The target is the ribosomal subunit interface protein from the Parcubacteria group.

Target sequence: MKVNFTFKNLLPSERDFVQKYFSVDSKLGKIQSIVNRLNPDVTLEMHAEKFARKKAYKVSLLLQKPLNLFVFEDDHTLQEAIDLAKDKLLERLKKLWDKQKYNIGGRRQEVIRSV

Starting nanobody binder, numbered sequentially along its chain: QVQLVESGGGSVQAGGSLRLSCAASGNTSRIRAMGWFRQAPGKEREGVAALVTSDGRTYYADSVKGRFTVSLDNAKNTVYLQMNSLKPEDTALYYCAAFRSFAGPVYFTDVNVDYWGQGTQVTVSA

A model of the two together, with the target as the first chain:
């Protein structure tokens, strides 16, 4: 899984923080594991935006076709917005994984490869 | 937390009309889209109609386009589904759904739904 970062209204130091913090967290490893089993060629789009007047950050995570998952979270801290967004994406990935296994009833790995 | 309560379901003859309502309560300020799904017996749950709360854009399944209209009353936090020219194949359990994150029609899927109603039955007899 490749990760692509985009930013709006973040300071250079905040952009550096996002790239480092996002990349070293164990939650990203769990996300990568599920995505690689579903479709290893997908790119995760990560967008972070600052809303200065509200003193808040918004983090968006998007997995396009064939997964079609989109989440965002906001918080007064950039770290928490990232953590919340990762948690939500992982929750949805687990639902997608369980739905594919349940809907075809198979124990065989061919279900996972049919993306 | 957001609670969704559907109403307006019932039985109607083919060619008739029904209006479904979904009242949203709780922390509704973060809802980005609301809409309707349906599930007929023995079938997968499918998206019917969605509305983006910020700009009022609407999306419809091809099977209901031109017959169904989704709308929002912001003052009441209520989304409606006007169903006209009803057919027996519209018979299903209809669910209200709310999204905290919504980027366009390809994301109108059950996996991306944050809050569900309990469902309301619509039955269309020949």
């Amino acid at each position: 899984m490749k990760v692509n970062f985009t930013f709006k209204n973040l300071l250079p130091s905040e952009r550096d923080f996002v790239q480092k913090y996002f990349s070293v967290d164990s939650k990203l490893g769990k996300i990568q594991s599920i995505v690689n089993r579903l479709n290893p060629d997908v790119t995760l789009e990560m967008h972070a935006e600052k809303f200065a007047r509200k003193k808040a950050y918004k983090v968006s995570l998007l997995l396009q076709k064939p997964l079609n998952l989109f989440v965002f979270e906001d918080d007064h801290t950039l770290q928490e917005a990232i953590d919340l967004a990762k948690d939500k994406l992982l929750e949805r990935l687990k639902k997608l994984w369980d739905k594919q296994k349940y809907n075809i009833g198979g124990r065989r790995q061919e279900v996972i490869r049919s993306v | 937390q957001v609670q969704l309560v559907e109403s307006g379901g019932g039985s109607v003859q083919a060619g008739g009309s029904l209006r479904l309502s979904c009242a949203a309560s709780g922390n509704t300020s973060r809802i980005r889209a609301m809409g309707w799904f349906r599930q007929a017996p023995g079938k997968e749950r499918e998206g019917v109609a969605a509305l983006v709360t910020s700009d009022g854009r609407t999306y419809y399944a091809d099977s209901v386009k031109g017959r169904f209209t989704v709308s929002l009353d912001n003052a009441k936090n209520t989304v409606y589904l006007q169903m006209n020219s009803l057919k027996p194949e519209d018979t299903a359990l209809y669910y209200c759904a709310a999204f905290r994150s919504f980027a366009g029609p390809v994301y109108f899927t059950d996996v991306n739904v944050d809050y569900w109603g309990q469902g309301t039955q619509v039955t269309v007899s020949a």

All structures and binding effects here come from computation, not from measurement.

Problem. Binder R32, in CDR1, rests against target F72. Does R32G improve the predicted affinity?

Solution. Yes, predicted affinity improves, and R32G is kept. Glycine makes no lasting contact, but binder R100 now lies against target F72, and binder D62 gains a salt bridge to target R113. Binder S101 loses its hydrogen bond to the target F72 backbone, and binder V111 leaves target L96. Removing the bulky arginine may let the binder settle more favorably overall.

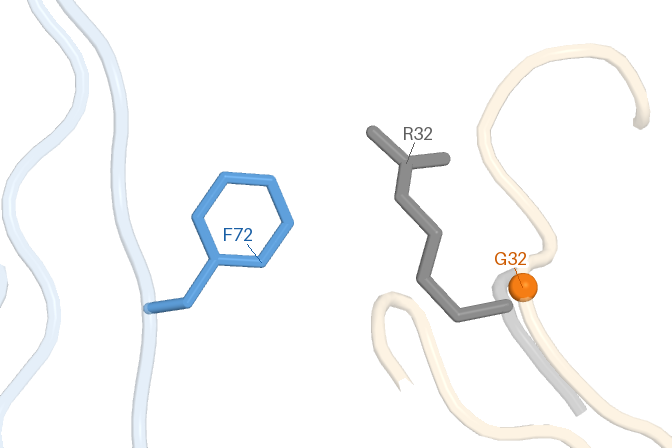
R32G near target F72, with the old side chain in gray, the new one in orange and target residues in blue. The close-ups each come from a single predicted structure, whose polar contacts are dashed; only those that persist from model to model count as bonds in the text.

Problem. Binder V106, in CDR3, only grazes target K65, N68, V111 and I112. Were the binder to carry V106E, how would it fare against the running best?

Solution. It is predicted to bind better, so V106E is carried forward. The glutamate packs against target N68. No salt bridge to target K65 appears, so the benefit may come from the longer side chain's fit rather than its charge.

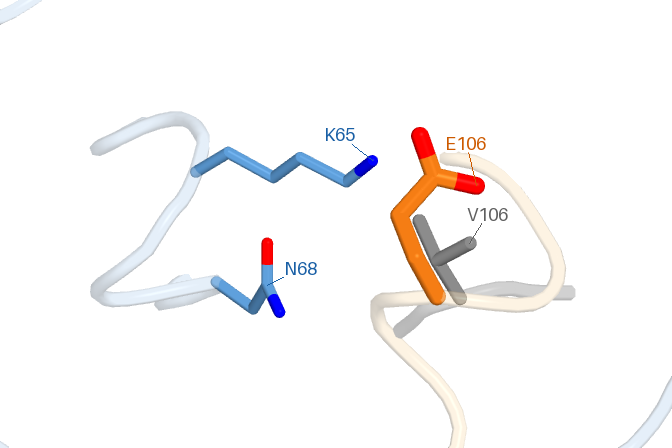
V106E with target K65 and N68.

Problem. Binder Y107, in CDR3, nestles against target L62, N68, L69 and F70. Is the Y107F mutant predicted to be stronger or weaker than the running best?

Solution. Weaker, in the prediction, so tyrosine stays. Phenylalanine touches the same residues, and binder V111 picks up target K95. The missing hydroxyl seems to matter, although the contacts do not show why.

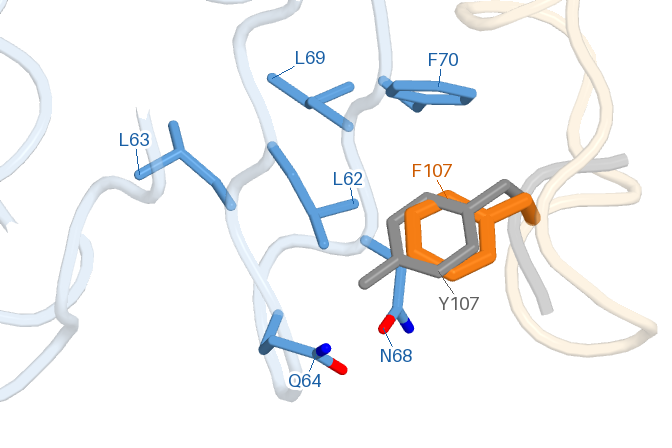
Y107F with target L62, L63, Q64, N68, L69 and F70.

Problem. Y107S replaces that same binder tyrosine, which covers target L62, N68, L69 and F70. Is the binder expected to stick better?

Solution. No, predicted binding becomes far worse, and the edit is dropped. The mutant cannot be placed reliably on the target. Serine has a hydroxyl but no ring, so it probably leaves this largely hydrophobic patch uncovered.

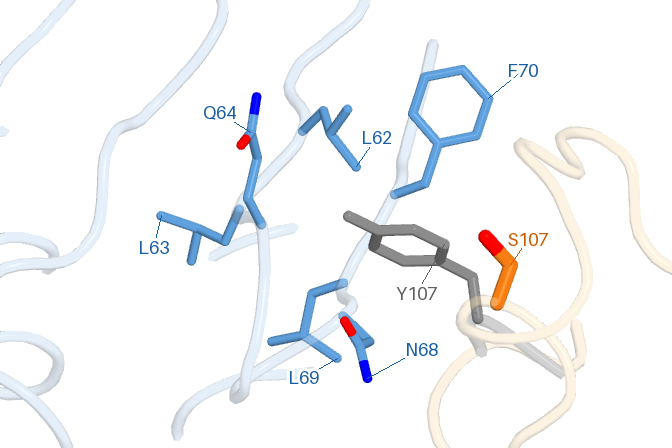
Y107S with target L62, L63, Q64, N68, L69 and F70.

Problem. Binder V111, in CDR3, sits against target L69 and R92, and its backbone hydrogen-bonds to that arginine. If only predicted gains count, does V111I qualify?

Solution. It qualifies: predicted binding goes up, and V111I joins R32G and V106E in the running best. Isoleucine keeps the backbone bond and packs against target R92 and L96, though no longer L69. Its extra carbon probably fills the space beside the target helix more snugly.

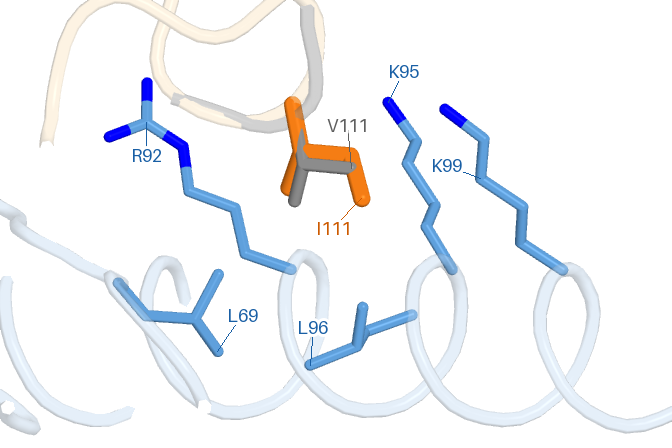
V111I with target L69, R92, K95, L96 and K99.

Problem. Binder N112, in CDR3, hydrogen-bonds to the backbone of target N68 and F70, lies against L69 and F70, and bonds through its own backbone to target R92. Imagine the running best with only N112Q added. How would its predicted affinity compare?

Solution. Predicted affinity is lower, so asparagine remains. Glutamine keeps the bond to target F70 and adds contact with R92, but loses the bond to N68. The salt bridge from binder R100 to target D74 also goes, as does the backbone bond from binder V113 to target R92. Asparagine's length and shape appear to suit this stretch of target backbone better.

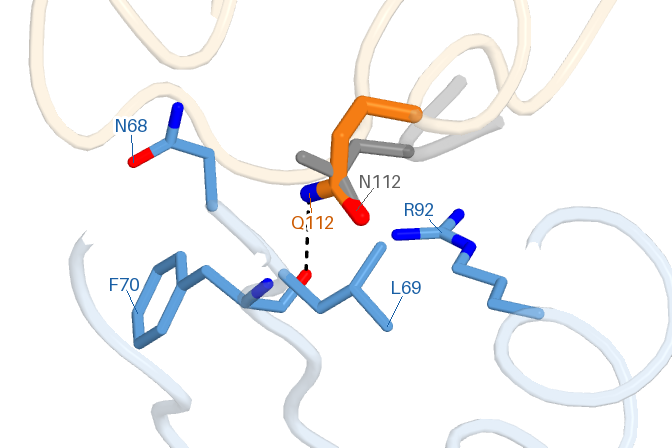
N112Q with target N68, L69, F70 and R92.

Problem. Binder Y107 still contacts target L62, N68, L69 and F70. With V111I now in place, does Y107F improve the predicted affinity?

Solution. No, predicted affinity drops sharply, and the edit is rejected. The ring keeps its neighbors, but the binder shifts, and its Y59 comes away from target I112, R113 and S114. The hydroxyl may help set the binder's orientation, though no specific hydrogen bond accounts for this.

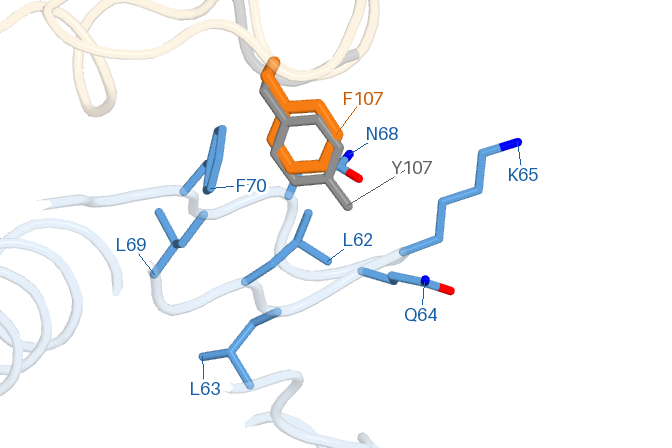
Y107F with target L62, L63, Q64, K65, N68, L69 and F70.

Problem. Were the binder to carry Y107L, putting leucine where tyrosine meets target L62, N68, L69 and F70, how would it fare?

Solution. It is expected to bind worse, so the running best stands. Leucine reaches target L62, N68 and F70 but misses L69. Binder R100 gains a hydrogen bond to the target F72 backbone and moves away from the like-charged target K88. However, salt bridges break between binder D62 and target R113, and between binder D114 and target K88. Hydrophobicity alone seems unable to replace a ring tipped with a hydroxyl.

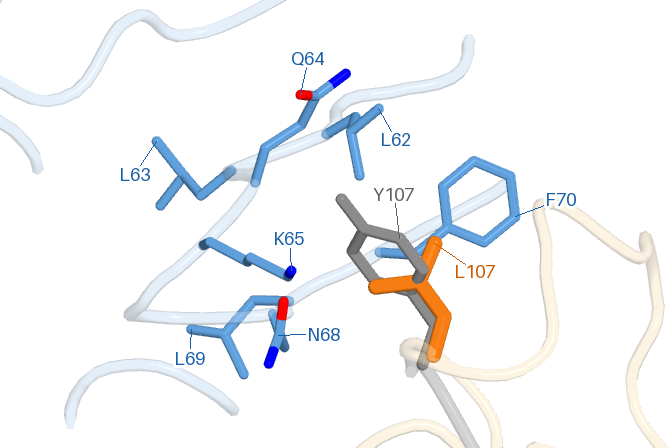
Y107L with target L62, L63, Q64, K65, N68, L69 and F70.

Problem. Binder I111 leans on target R92 and L96, with a backbone hydrogen bond to R92. Is the I111F mutant a stronger or weaker binder in the model?

Solution. It is modelled as weaker, and isoleucine is retained. Phenylalanine keeps the backbone bond but packs against target K95, L96 and K99, while binder D110 loses its salt bridge to K99. The ring probably overfills the site and crowds that charge pair.

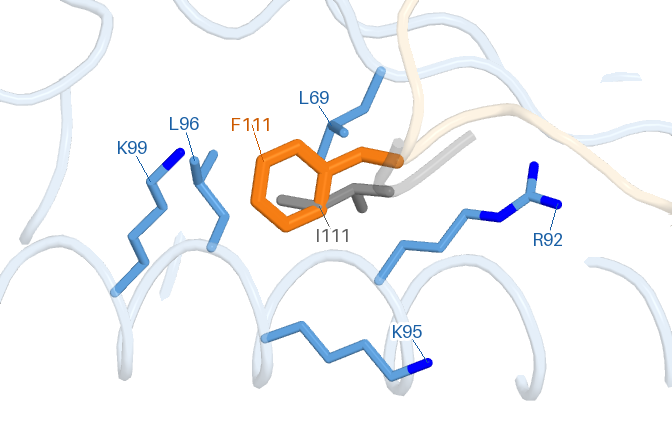
I111F with target L69, R92, K95, L96 and K99.

Problem. Binder D114, in CDR3, forms salt bridges with target K88 and R92. Is D114F expected to make the binder stick better?

Solution. No, predicted binding is much worse, and the edit is discarded. No trustworthy arrangement of the complex emerges. A bulky, neutral ring cannot balance these positive charges, which is the likely cause.

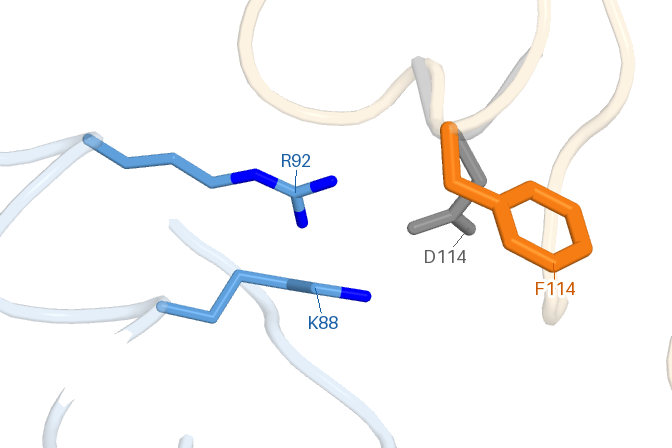
D114F, overlaid on the earlier design's pose, with target K88 and R92.

Problem. Binder N112 hydrogen-bonds to the backbone of target N68 and F70, touches L69 and F70, and has a backbone bond to target R92. Does N112T qualify as a predicted improvement?

Solution. It does not: predicted binding falls steeply, and asparagine stays. The model finds no convincing placement for this mutant. Threonine is shorter, branched and lacks an amide, so it probably cannot reproduce the bonds to the target backbone. With glutamine also faring worse, the site seems to demand a precise geometry.

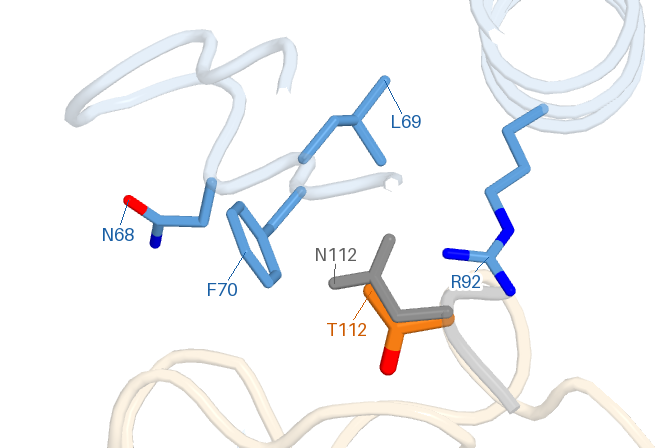
N112T with target N68, L69, F70 and R92.

Problem. Binder R57, in CDR2, has no persistent contact with the target. Imagine a mutant that differs from the running best only by R57S. How would its predicted affinity compare?

Solution. Predicted affinity is roughly unchanged, and the edit is not adopted. Serine makes no lasting contact either. The binder does shift, and its Y59 leaves target I112, R113 and S114, so losing those contacts need not be costly in itself.

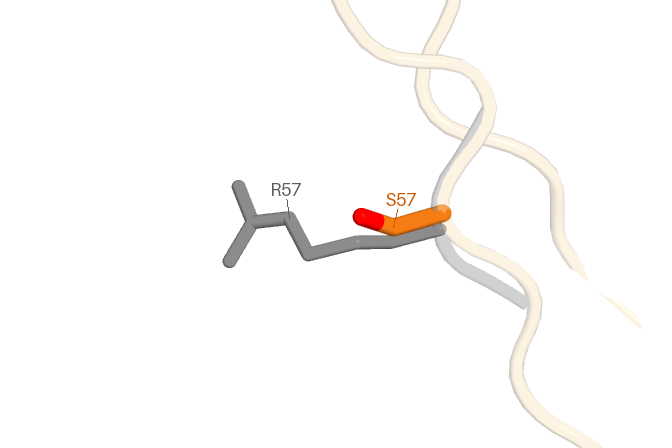
R57S, with no target residue near enough to be drawn.

Problem. Binder F108, in CDR3, rests on target I112. Does F108M improve the predicted affinity?

Solution. No, predicted affinity drops a long way, so phenylalanine is kept. Methionine makes no stable target contact, the binder moves, and its Y59 parts from target I112, R113 and S114. R57S lost the same Y59 contacts at little predicted cost, so the likelier cause is the missing ring, which may both cover target I112 and brace CDR3.

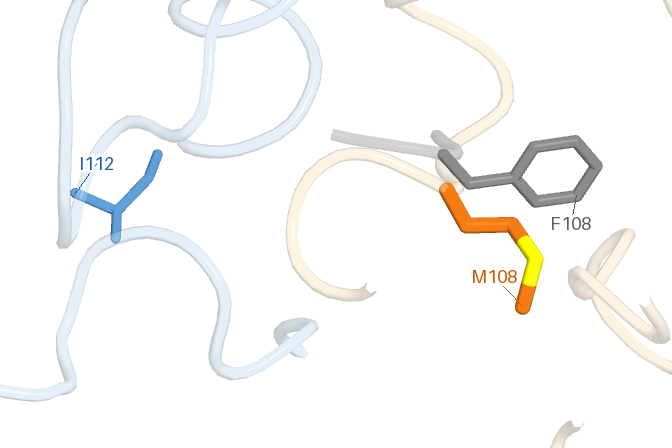
F108M with target I112.

Problem. Binder D110, in CDR3, makes a salt bridge with target K99. Were the binder to carry D110F, how would it fare against the running best?

Solution. Its predicted binding is worse, and aspartate remains. The ring lies against target K99, but this packing apparently does not make up for the lost attraction between opposite charges.

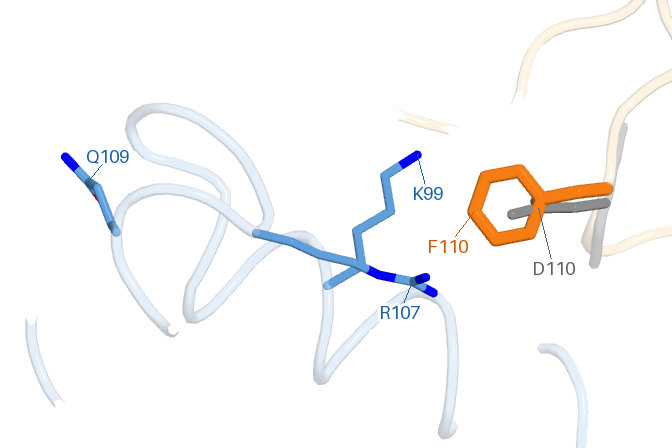
D110F with target K99, R107 and Q109.

Problem. In the running best, binder E106 only brushes target N68. Is the E106L mutant predicted to be stronger or weaker?

Solution. Neither: it is predicted to be about on par, and glutamate stays. Leucine lightly touches target N68 and V111. Target K88 loses both its salt bridge with binder D114 and its unfavorable closeness to binder R100, changes that may offset each other. Position 106 seems not to need a charge, and glutamate and leucine may share an advantage over valine in their longer reach.

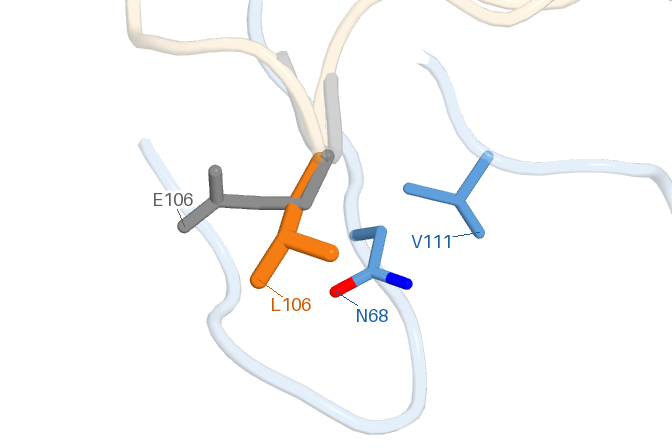
E106L with target N68 and V111.

Problem. Binder T109, in CDR3, makes only glancing contact with target N68. Is T109E expected to make the binder stick better?

Solution. No, it worsens predicted binding and is set aside. Glutamate hydrogen-bonds to target N68, and binder I111 gains contact with target K95, but the binder shifts and its Y59 loses target I112, R113 and S114. The longer, charged side chain may disturb the loop's seating by more than the new bond repays.

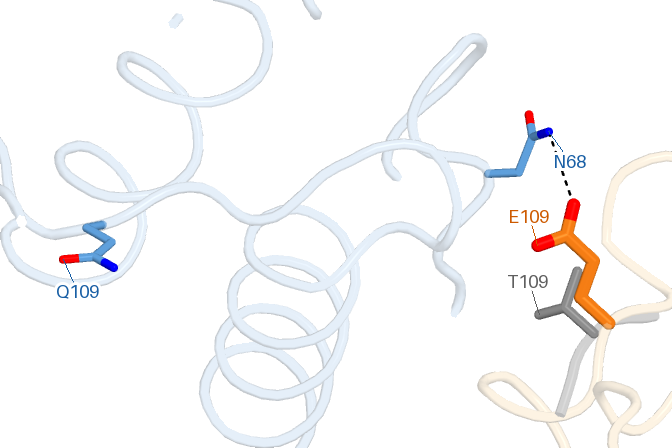
T109E with target N68 and Q109.

The best design overall is R32G+V106E+V111I. It is predicted to bind far better than the starting nanobody, with moderate confidence in the modelled interface.

Final sequence: QVQLVESGGGSVQAGGSLRLSCAASGNTSRIGAMGWFRQAPGKEREGVAALVTSDGRTYYADSVKGRFTVSLDNAKNTVYLQMNSLKPEDTALYYCAAFRSFAGPEYFTDINVDYWGQGTQVTVSA

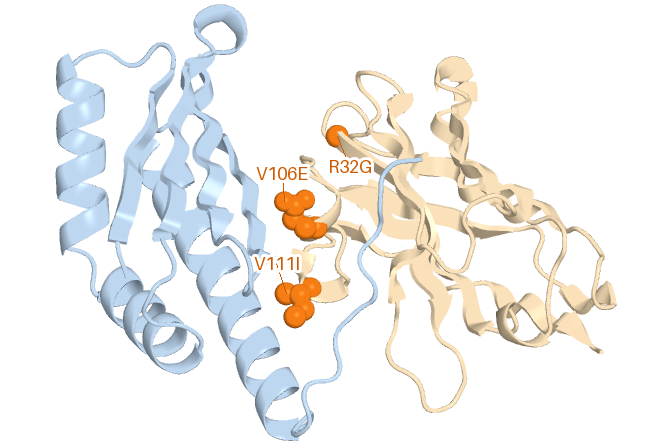
The whole final complex, with the target in pale blue, the binder in pale orange and the side chains that differ from the start as orange spheres.

The predictions favor a binder whose CDR3 grips both the target's strands and its neighboring helix. On the strands, they favor tyrosine at binder position 107, over target L62, N68, L69 and F70, and asparagine at 112, bonded to the target backbone. On the helix, they favor a medium-sized hydrophobic isoleucine at binder position 111 against target R92 and L96, with aspartates at 110 and 114 facing target K99 and the K88 and R92 pair, respectively. Binder position 108 does better with phenylalanine against target I112, and position 32 with glycine than with arginine. Position 106 accepts glutamate or leucine, and 57 tolerates serine.

Binder R30 and R100 also pair with target D74, R100 with E73, and binder residues 59 to 63 meet the target's tail, but no edit tests these positions directly. The predictions argue against removing the ring or hydroxyl of binder Y107, changing the length of N112, replacing the aspartates or I111 with a bulky ring, exchanging F108 for a flexible chain, and putting glutamate at 109.